The target was endoribonuclease YbeY from Calditerrivibrio nitroreducens, modelled with this sequence: MEIIFLIDNEKDYPLNVDMLQDISYEILKHEKISFPFNTAEISLVITDDEEMKEINRLYRKIDSTTDVLSFPINDGKDIKSNILGDIVISYDKAKSQSVENECTIEEEIAFLFIHGLLHLLGYDHDSSEVDEKEMFEMQEDFFQKFFNK

The starting design was a 74-residue minibinder: MRSIYDRIKEFVEDKLKKLGFPEEFIEEAMEEAEDVIREVFEELGLEEIEDDRQFNQIAARVLSRLIRERLFPQ

Co-folded model of the target and the binder:
């Protein structure tokens, strides 16, 4: 299976694309998810709090910033397209959260990316609290596994 | 009789609603849909859709582009 990133990083924030690609491969392999054309295409946008606030306003009608947004193309876990959707990360939020969490910014971006990818794969499609806790546990497990923590 | 463009537009509009976008966002995005569909067909070098996999690929790319153009204007 091949993983294709479409990256929008206009401000040239430091970004370890190879790491994110490895994480994506490990998650998709572990979850045994198959796609049409044996490829997975992920749109990744790295931006700042100002732009994230505008996106959140347009999409959620919420006048505040957030750390990650996801726009899945498939219907939950019913995977019919190899174009998975968009993951948008605020670099400003990743930076501040990395300090709070006492990790590197690369680790924090990876943590947020894992969250976004699980959303694109439909793991939080049910809004029940149980499903949210399960997704967070998966996110932590993949993060700890990849970074040996 | 529905054109392939009409089928793609219907798919995209339904997906935008499922994703929870506000009605005015959807209306504005759908105003651009025909142009975006034309662009995607040109980029893929396709004139016709032969199966559901091609349909899903084109429709998903149109949807993604409509979202990106509205959220991340260049």
């Amino acid at each position: 299976m091949e993983i294709i990133f479409l990256i929008d990083n206009e401000k040239d924030y430091p970004l370890n694309v190879d790491m994110l690609q490895d994480i994506s491969y490990e998650i998709l392999k572990h979850e045994k998810i198959s796609f049409p054309f044996n490829t997975a295409e992920i749109s990744l946008v790295i931006t700042d709090d100002e732009e994230m606030k505008e996106i959140n306003r347009l999409y959620r009608k919420i006048d505040s910033t957030t750390d990650v947004l996801s726009f899945p193309i498939n219907d939950g876990k019913d995977i019919k397209s190899n174009i998975l959707g968009d993951i948008v990360i605020s670099y400003d939020k990743a930076k501040s959260q990395s300090v709070e969490n006492e990790c590197t910014i690369e680790e924090e971006i990876a943590f947020l990316f894992i969250h976004g990818l699980l959303h694109l794969l439909g793991y939080d499609h049910d809004s029940s609290e149980v499903d949210e806790k399960e997704m967070f546990e998966m996110q932590e497990d993949f993060f700890q596994k990849f970074f040996n923590k | 009789m529905r054109s392939i463009y009409d089928r793609i537009k219907e798919f995209v509009e339904d997906k935008l609603k499922k994703l929870g976008f506000p009605e005015e966002f959807i209306e504005e995005a759908m105003e651009e849909a025909e142009d975006v569909i034309r662009e995607v067909f040109e980029e893929l070098g396709l004139e016709e859709i032969e199966d559901d996999r091609q349909f899903n690929q084109i429709a998903a790319r149109v949807l993604s582009r409509l979202i990106r153009e509205r959220l991340f204007p260049q």

The site combined exposed hydrophobic side chains on the target's strands and a helix with loops bearing charged residues. The binder's first helix and the loop after it lay against target Tyr59 and the stretch from Phe71 to Asp75. Its third helix and tail ran from target Phe37, past Ile83 and Ile73, to Val45, Ile55 and Val88.

All structures and binding changes described here came from computational prediction, not from laboratory measurement. Each mutant was made from the best design so far, called the reference, and compared with it.

## Mutant 1: K15R

Lys15, in the binder's first helix, hydrogen-bonded to the backbone of target Ile73 and formed a salt bridge with target Asp75. Replacing it with arginine was predicted to help binding, and K15R was carried forward.

Arg15 kept both interactions, rested against Asp75 and added a hydrogen bond to the backbone of target Asn74. Elsewhere, binder Ser64 gained contact with target Ile73, and binder Phe72 with target Asp86. Arginine's broad guanidinium group can donate hydrogen bonds in several directions, which probably suited the neighbouring backbone carbonyls of this loop.

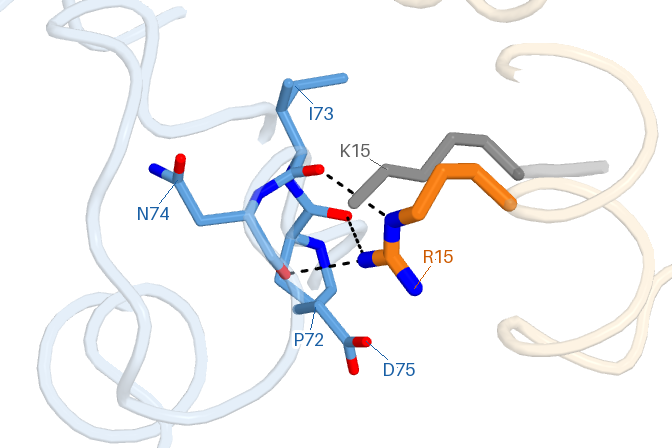
K15R beside target Pro72, Ile73, Asn74 and Asp75, with the old side chain gray, the new one orange and target residues blue. Dashes in these pictures mark polar contacts in a single prediction; the description keeps to bonds found in a majority of the models.

## Mutant 2: G20E

Gly20, in the loop after the binder's first helix, only grazed target Tyr59. Compared with the reference, G20E produced roughly equivalent predicted binding and was not kept.

Glu20 was just as marginal a neighbour of Tyr59. The added carboxylate apparently had no partner within reach.

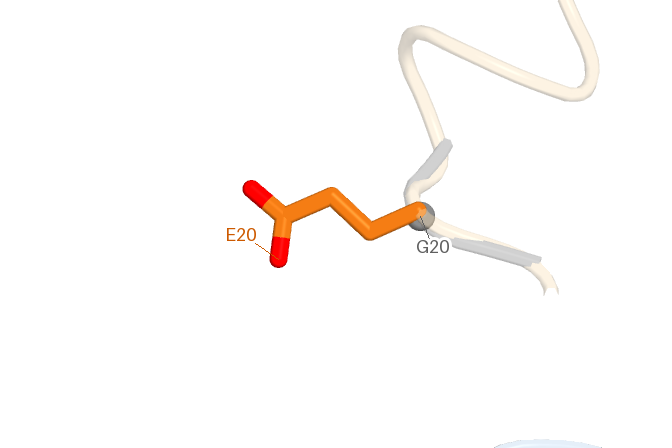
G20E, with no target residue near enough to be drawn.

## Mutant 3: A60L

Ala60, in the binder's third helix, made light contact with target Ile73, Ser81 and Ile83. The A60L mutant was computed to bind far less strongly than the reference, so alanine stayed.

Leu60 pressed against target Ile73, Lys80 and Ser81, while binder Arg15 lost its salt bridge to target Asp75. The branched side chain may have fitted awkwardly against these partly polar loops, though the contacts do not explain so large a drop.

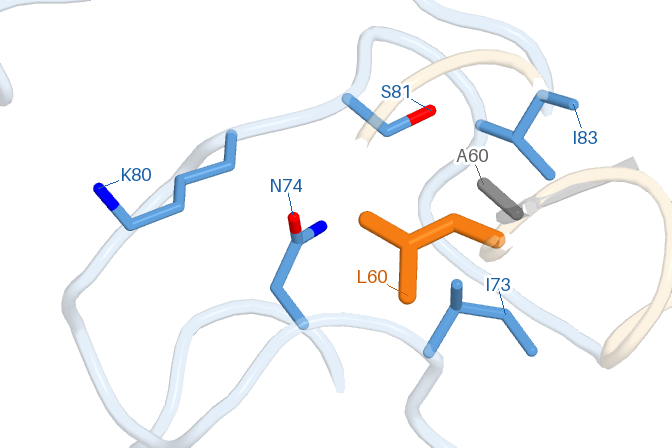
A60L among target Ile73, Asn74, Lys80, Ser81 and Ile83.

## Mutant 4: E24G and R68K

Glu24, in the binder's second helix, brushed target Lys61. Arg68, in the third, hydrogen-bonded to target Ser43 and formed a salt bridge with Asp86. Benchmarked against the reference, the E24G/R68K mutant ranked far lower for predicted binding and was set aside.

Gly24 had no consistent target contact. Lys68 kept the hydrogen bond and still touched Asp86, but without the salt bridge. Binder Pro22 also parted from target Lys61, and binder Phe72 traded contact with target Asp86 for Glu51. The lost charge pair or glycine's tendency to loosen a helix could have been responsible, but neither replacement was tested alone.

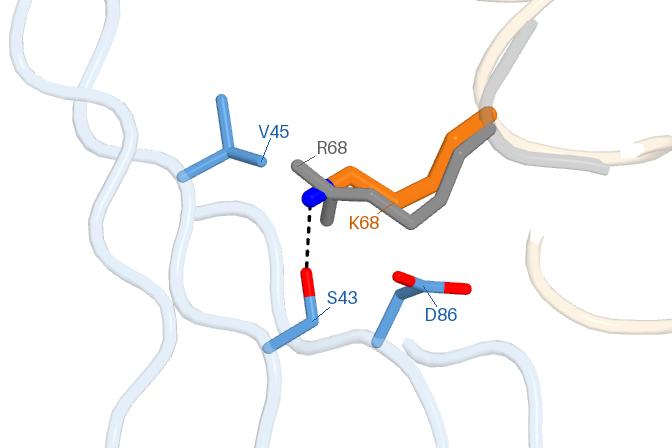
R68K with target Ser43, Val45 and Asp86.

## Mutant 5: R15Q and R53W

Binder Arg15 held the target loop from Ile73 to Asp75, while Arg53, in the third helix, lay against target Pro36. In the model, the R15Q/R53W mutant seemed to bind much less strongly than the reference, and it was dropped.

Gln15 retained only the hydrogen bond to the Ile73 backbone. Trp53 spread over target Phe35, Pro36, Lys80, Ser81 and Asn82. Among other changes, binder Gln57 left target Phe37 and binder Arg68 lost its salt bridge to target Asp86. A weaker hold on the loop and crowding by tryptophan were both plausible causes.

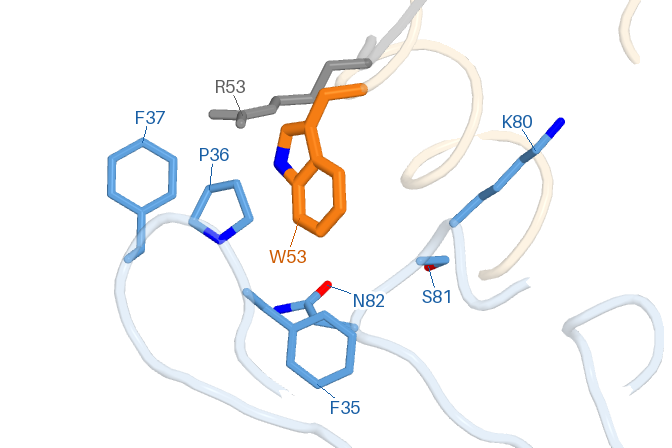
R53W with target Phe35, Pro36, Phe37, Lys80, Ser81 and Asn82.

## Mutant 6: I67E

Ile67, in the binder's third helix, lightly touched target Ile73 and Asp86. With I67E, the modelled binder appeared to bind far less tightly, and isoleucine was retained.

The mutant could not be placed reliably on the target, so its contacts were unknown. Glutamate would have brought a negative charge close to both a hydrophobic side chain and an acidic one, probably costing it contact with water while adding repulsion.

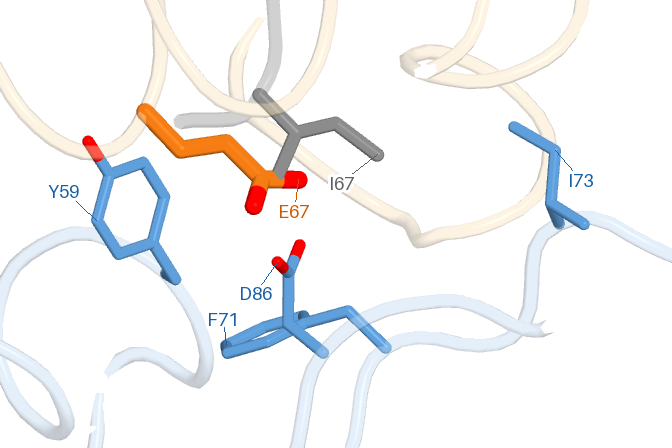
I67E with target Tyr59, Phe71, Ile73 and Asp86.

## Mutant 7: R61G

Arg61, also in the binder's third helix, formed a salt bridge with target Glu41 and leaned on Ile83. R61G left predicted binding about the same, and the reference stood.

Gly61 had no salt bridge and scarcely reached Ile83. The arginine's contacts apparently contributed little overall, as can happen when water competes effectively for a pair of charges.

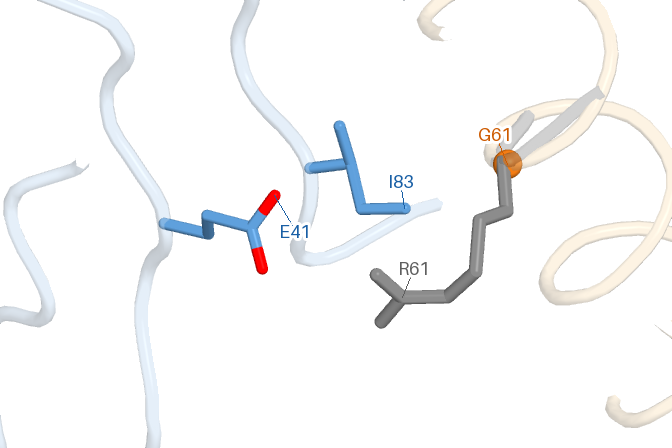
R61G with target Glu41 and Ile83.

## Mutant 8: R15M and Q57W

Binder Arg15 bonded to the backbone of target Ile73 and Asn74 and paired with Asp75. Gln57, in the binder's third helix, rested on target Phe37. Together, R15M and Q57W produced far looser predicted binding than the reference, and neither was kept.

No dependable binding arrangement emerged. Methionine could not have supplied arginine's hydrogen bonds or charge, and tryptophan may have been too bulky beside Phe37, but their effects could not be separated.

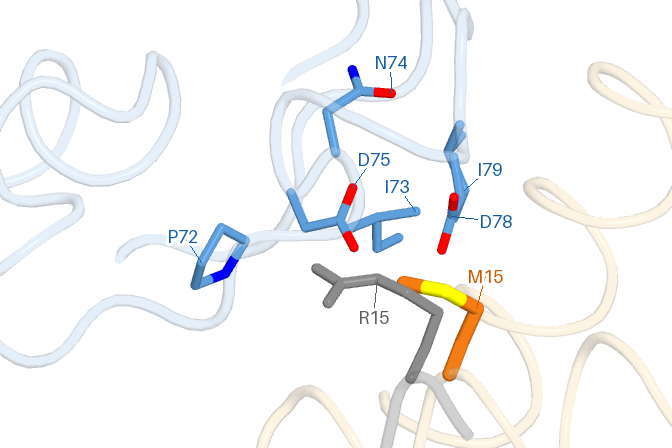
R15M with target Pro72 through Asp75, Asp78 and Ile79.

## Mutant 9: R15K and F21Q

R15K returned the binder's contact with target Ile73, Asn74 and Asp75 to its original lysine. F21Q removed a ring that sat in the loop after the first helix, against target Tyr59 and Phe71. This mutant was predicted to bind far less strongly than the reference and was discarded.

Lys15 lacked the Asn74 hydrogen bond but reached target Asp78 and Ile79. Gln21 kept Tyr59 and lost Phe71. Binder Lys18 switched from target Asp75 to Asp78, and the backbone of binder Leu19 lost its hydrogen bond to Tyr59. Lysine had already ranked below arginine, and putting a polar amide against two aromatic rings probably added to the cost.

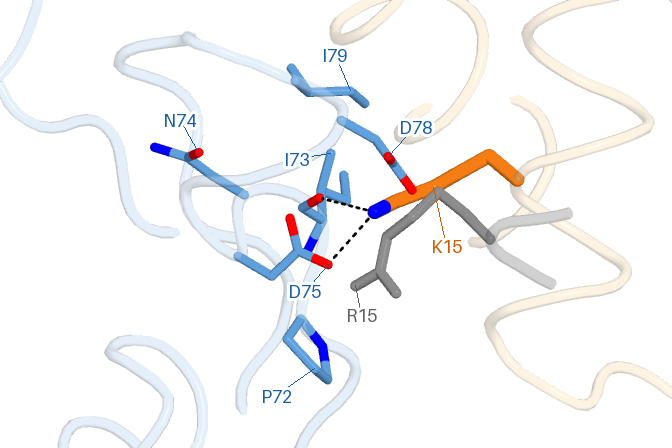
R15K with target Pro72 through Asp75, Asp78 and Ile79.

## Mutant 10: L19D and F21L

Leu19, at the end of the binder's first helix, touched target Pro72 and hydrogen-bonded through its backbone to Tyr59. Binder Phe21 lay against target Tyr59 and Phe71. Set against the reference, the L19D/F21L mutant ranked far lower for computed binding and went no further.

Asp19 hardly met Pro72 and lost the backbone hydrogen bond, while Leu21 reached only Tyr59. Binder Arg15 lost its bond to target Asn74, and binder Lys18 again switched to target Asp78. A new charge and a smaller side chain together probably covered this hydrophobic patch poorly.

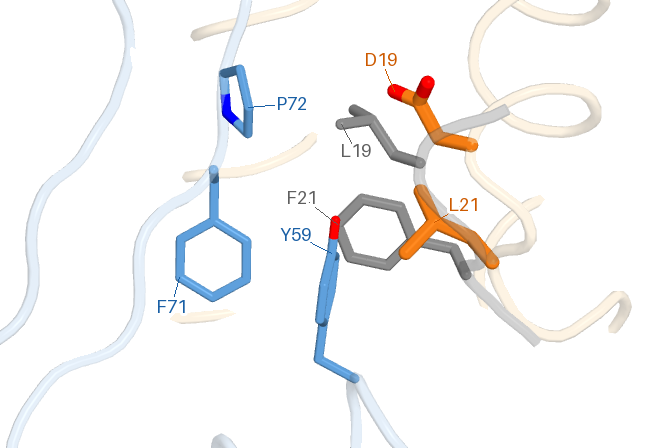
L19D and F21L with target Tyr59, Phe71 and Pro72.

## Mutant 11: Q57M

Binder Gln57, which lay against target Phe37, was this time replaced alone. The prediction suggested that the Q57M mutant bound less strongly than the reference, so glutamine remained.

Met57 still touched Phe37, and the contacts did not explain the decline. An aromatic neighbour was no guarantee that a more hydrophobic side chain would help.

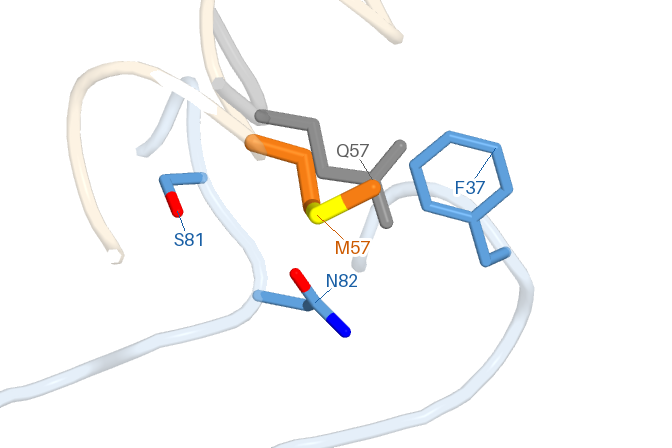
Q57M with target Phe37, Ser81 and Asn82.

## Mutant 12: R15I

Binder Arg15, with its hydrogen bonds to target Ile73 and Asn74 and its salt bridge to Asp75, gave way to isoleucine. With R15I, the binder was predicted to bind much less tightly, and the replacement was rejected.

Ile15 lay against target Asp78 and Ile79 instead, and the binder shifted on the target. Binder Leu19 lost its hydrogen bond to target Tyr59, and binder Pro22 its contact with target Lys61. New packing around Ile79 apparently could not substitute for the polar bonds that had helped position the first helix.

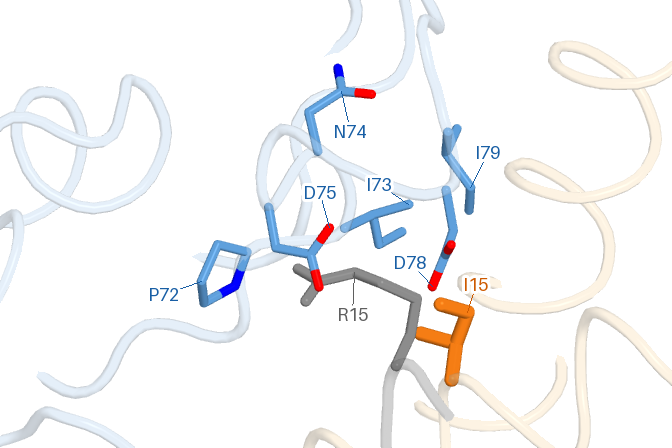
R15I with target Pro72 through Asp75, Asp78 and Ile79.

## Mutant 13: R15S

Next came R15S, which put a small polar residue where binder Arg15 had gripped target Ile73, Asn74 and Asp75. It hurt predicted binding severely, and arginine stayed.

Ser15 made no lasting target contact. The contacts of binder Ser64 with target Ile73 and binder Phe72 with target Asp86, both gained with K15R, disappeared. Polarity alone seemed insufficient without length and positive charge.

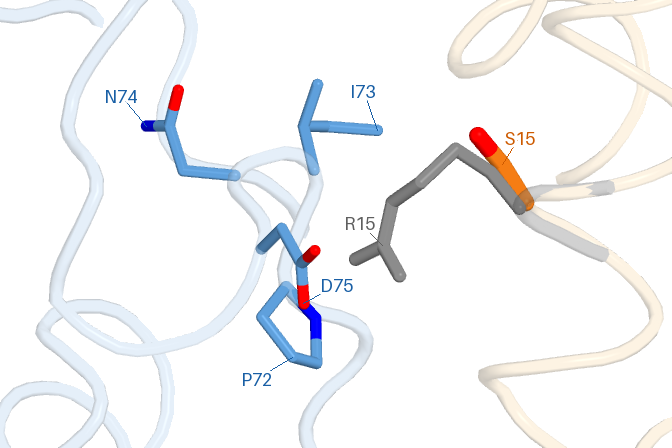
R15S with target Pro72, Ile73, Asn74 and Asp75.

## Mutant 14: E24D and A60H

Binder Glu24 only skimmed target Lys61, and binder Ala60 was in similarly faint contact with target Ile73, Ser81 and Ile83. Compared with the reference, E24D and A60H produced tighter predicted binding, and both joined K15R in the new reference.

Asp24 formed a salt bridge with Lys61, and His60 settled against Ile73 and Ser81. Binder Lys18 gained packing against target Asp75, although binder Arg15 lost its salt bridge there and binder Leu71 left target Ile55. The shorter acid may have been better placed, and a flat, polar ring may have suited position 60 better than leucine had. Neither replacement could be credited alone.

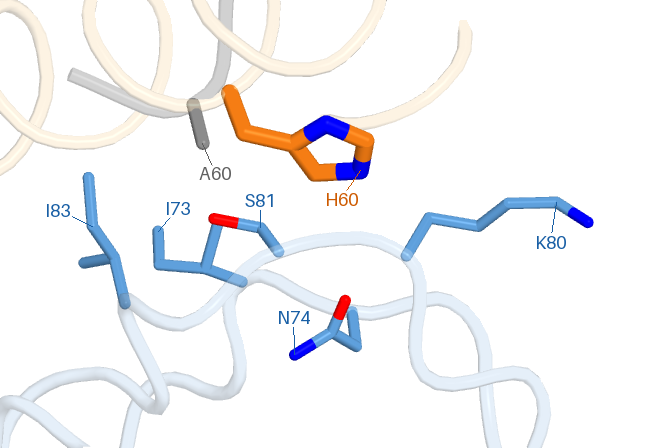
A60H among target Ile73, Asn74, Lys80, Ser81 and Ile83.

## Mutant 15: Q74R

Gln74, the binder's C-terminal residue, made only glancing contact with target Glu10. The Q74R mutant was computed to bind more strongly than the reference and took its place.

Arg74 lay against Glu10 and formed salt bridges with target Asp8, Glu10 and Glu51. A long, positive side chain probably complemented this acidic cluster as neutral glutamine could not.

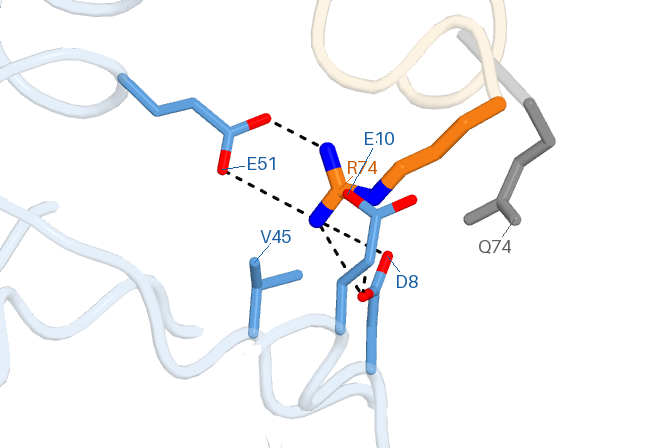
Q74R with target Asp8, Glu10, Val45 and Glu51.

## Mutant 16: L19I

Binder Leu19 met target Pro72 and bonded through its backbone to Tyr59. Benchmarked against the reference, the L19I mutant ranked about equally for predicted binding, so leucine was retained.

Ile19 kept the backbone hydrogen bond but lost the Pro72 contact, while binder Arg15 regained its salt bridge to target Asp75. These changes may have offset each other, or each may have mattered little.

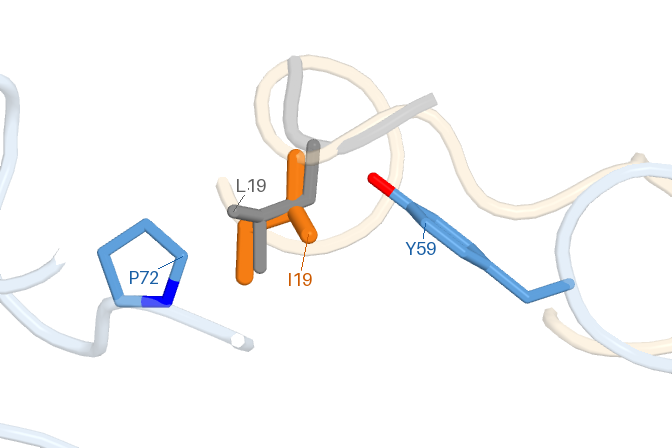
L19I with target Tyr59 and Pro72.

## The resulting design

The best design carried K15R, E24D, A60H and Q74R. It ranked far above the start for predicted binding, and its interface was modelled with confidence.

Its sequence was: MRSIYDRIKEFVEDRLKKLGFPEDFIEEAMEEAEDVIREVFEELGLEEIEDDRQFNQIAHRVLSRLIRERLFPR

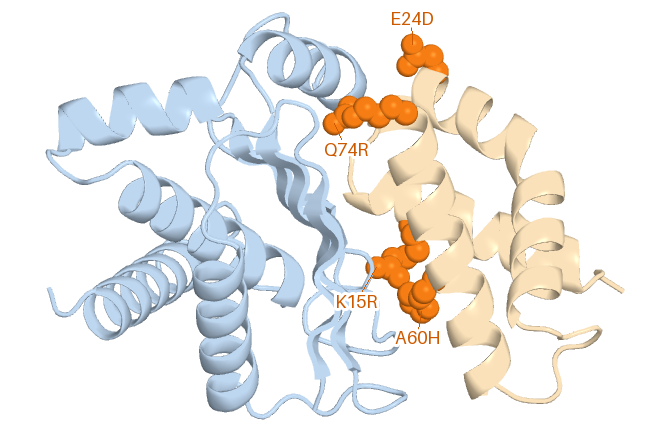
The whole final complex, with the target pale blue, the binder pale orange and the side chains that differ from the start as orange spheres.

## What the predictions favored

The clearest preference was for arginine at binder position 15, donating hydrogen bonds to the backbone of target Ile73 and Asn74. Lysine ranked lower, and isoleucine and serine far lower. Those bonds seemed more important than its salt bridge to target Asp75, which in the best design paired with binder Lys18.

The predictions also favored arginine at binder position 74, facing target Asp8, Glu10 and Glu51, and the combination of binder Asp24 beside target Lys61 with His60 against target Ile73 and Ser81. Binder Arg68 opposite target Asp86 appeared worth keeping, though it was replaced only in a double mutant. Not every salt bridge counted, since binder Arg61 could be removed with little predicted effect.

Hydrophobic residues at binder positions 19 and 21 were favored beside target Tyr59, Phe71 and Pro72: leucine or isoleucine at 19 and, on the evidence of double mutants, phenylalanine at 21. Binder Leu63, Leu71 and Phe72 covered further hydrophobic surface but were never varied.

The predictions argued against glutamate at binder position 67, leucine at 60 and methionine at 57. Overall, they favored preserving the hydrophobic contacts while matching the target's exposed backbone and acidic cluster with long, positively charged hydrogen-bond donors.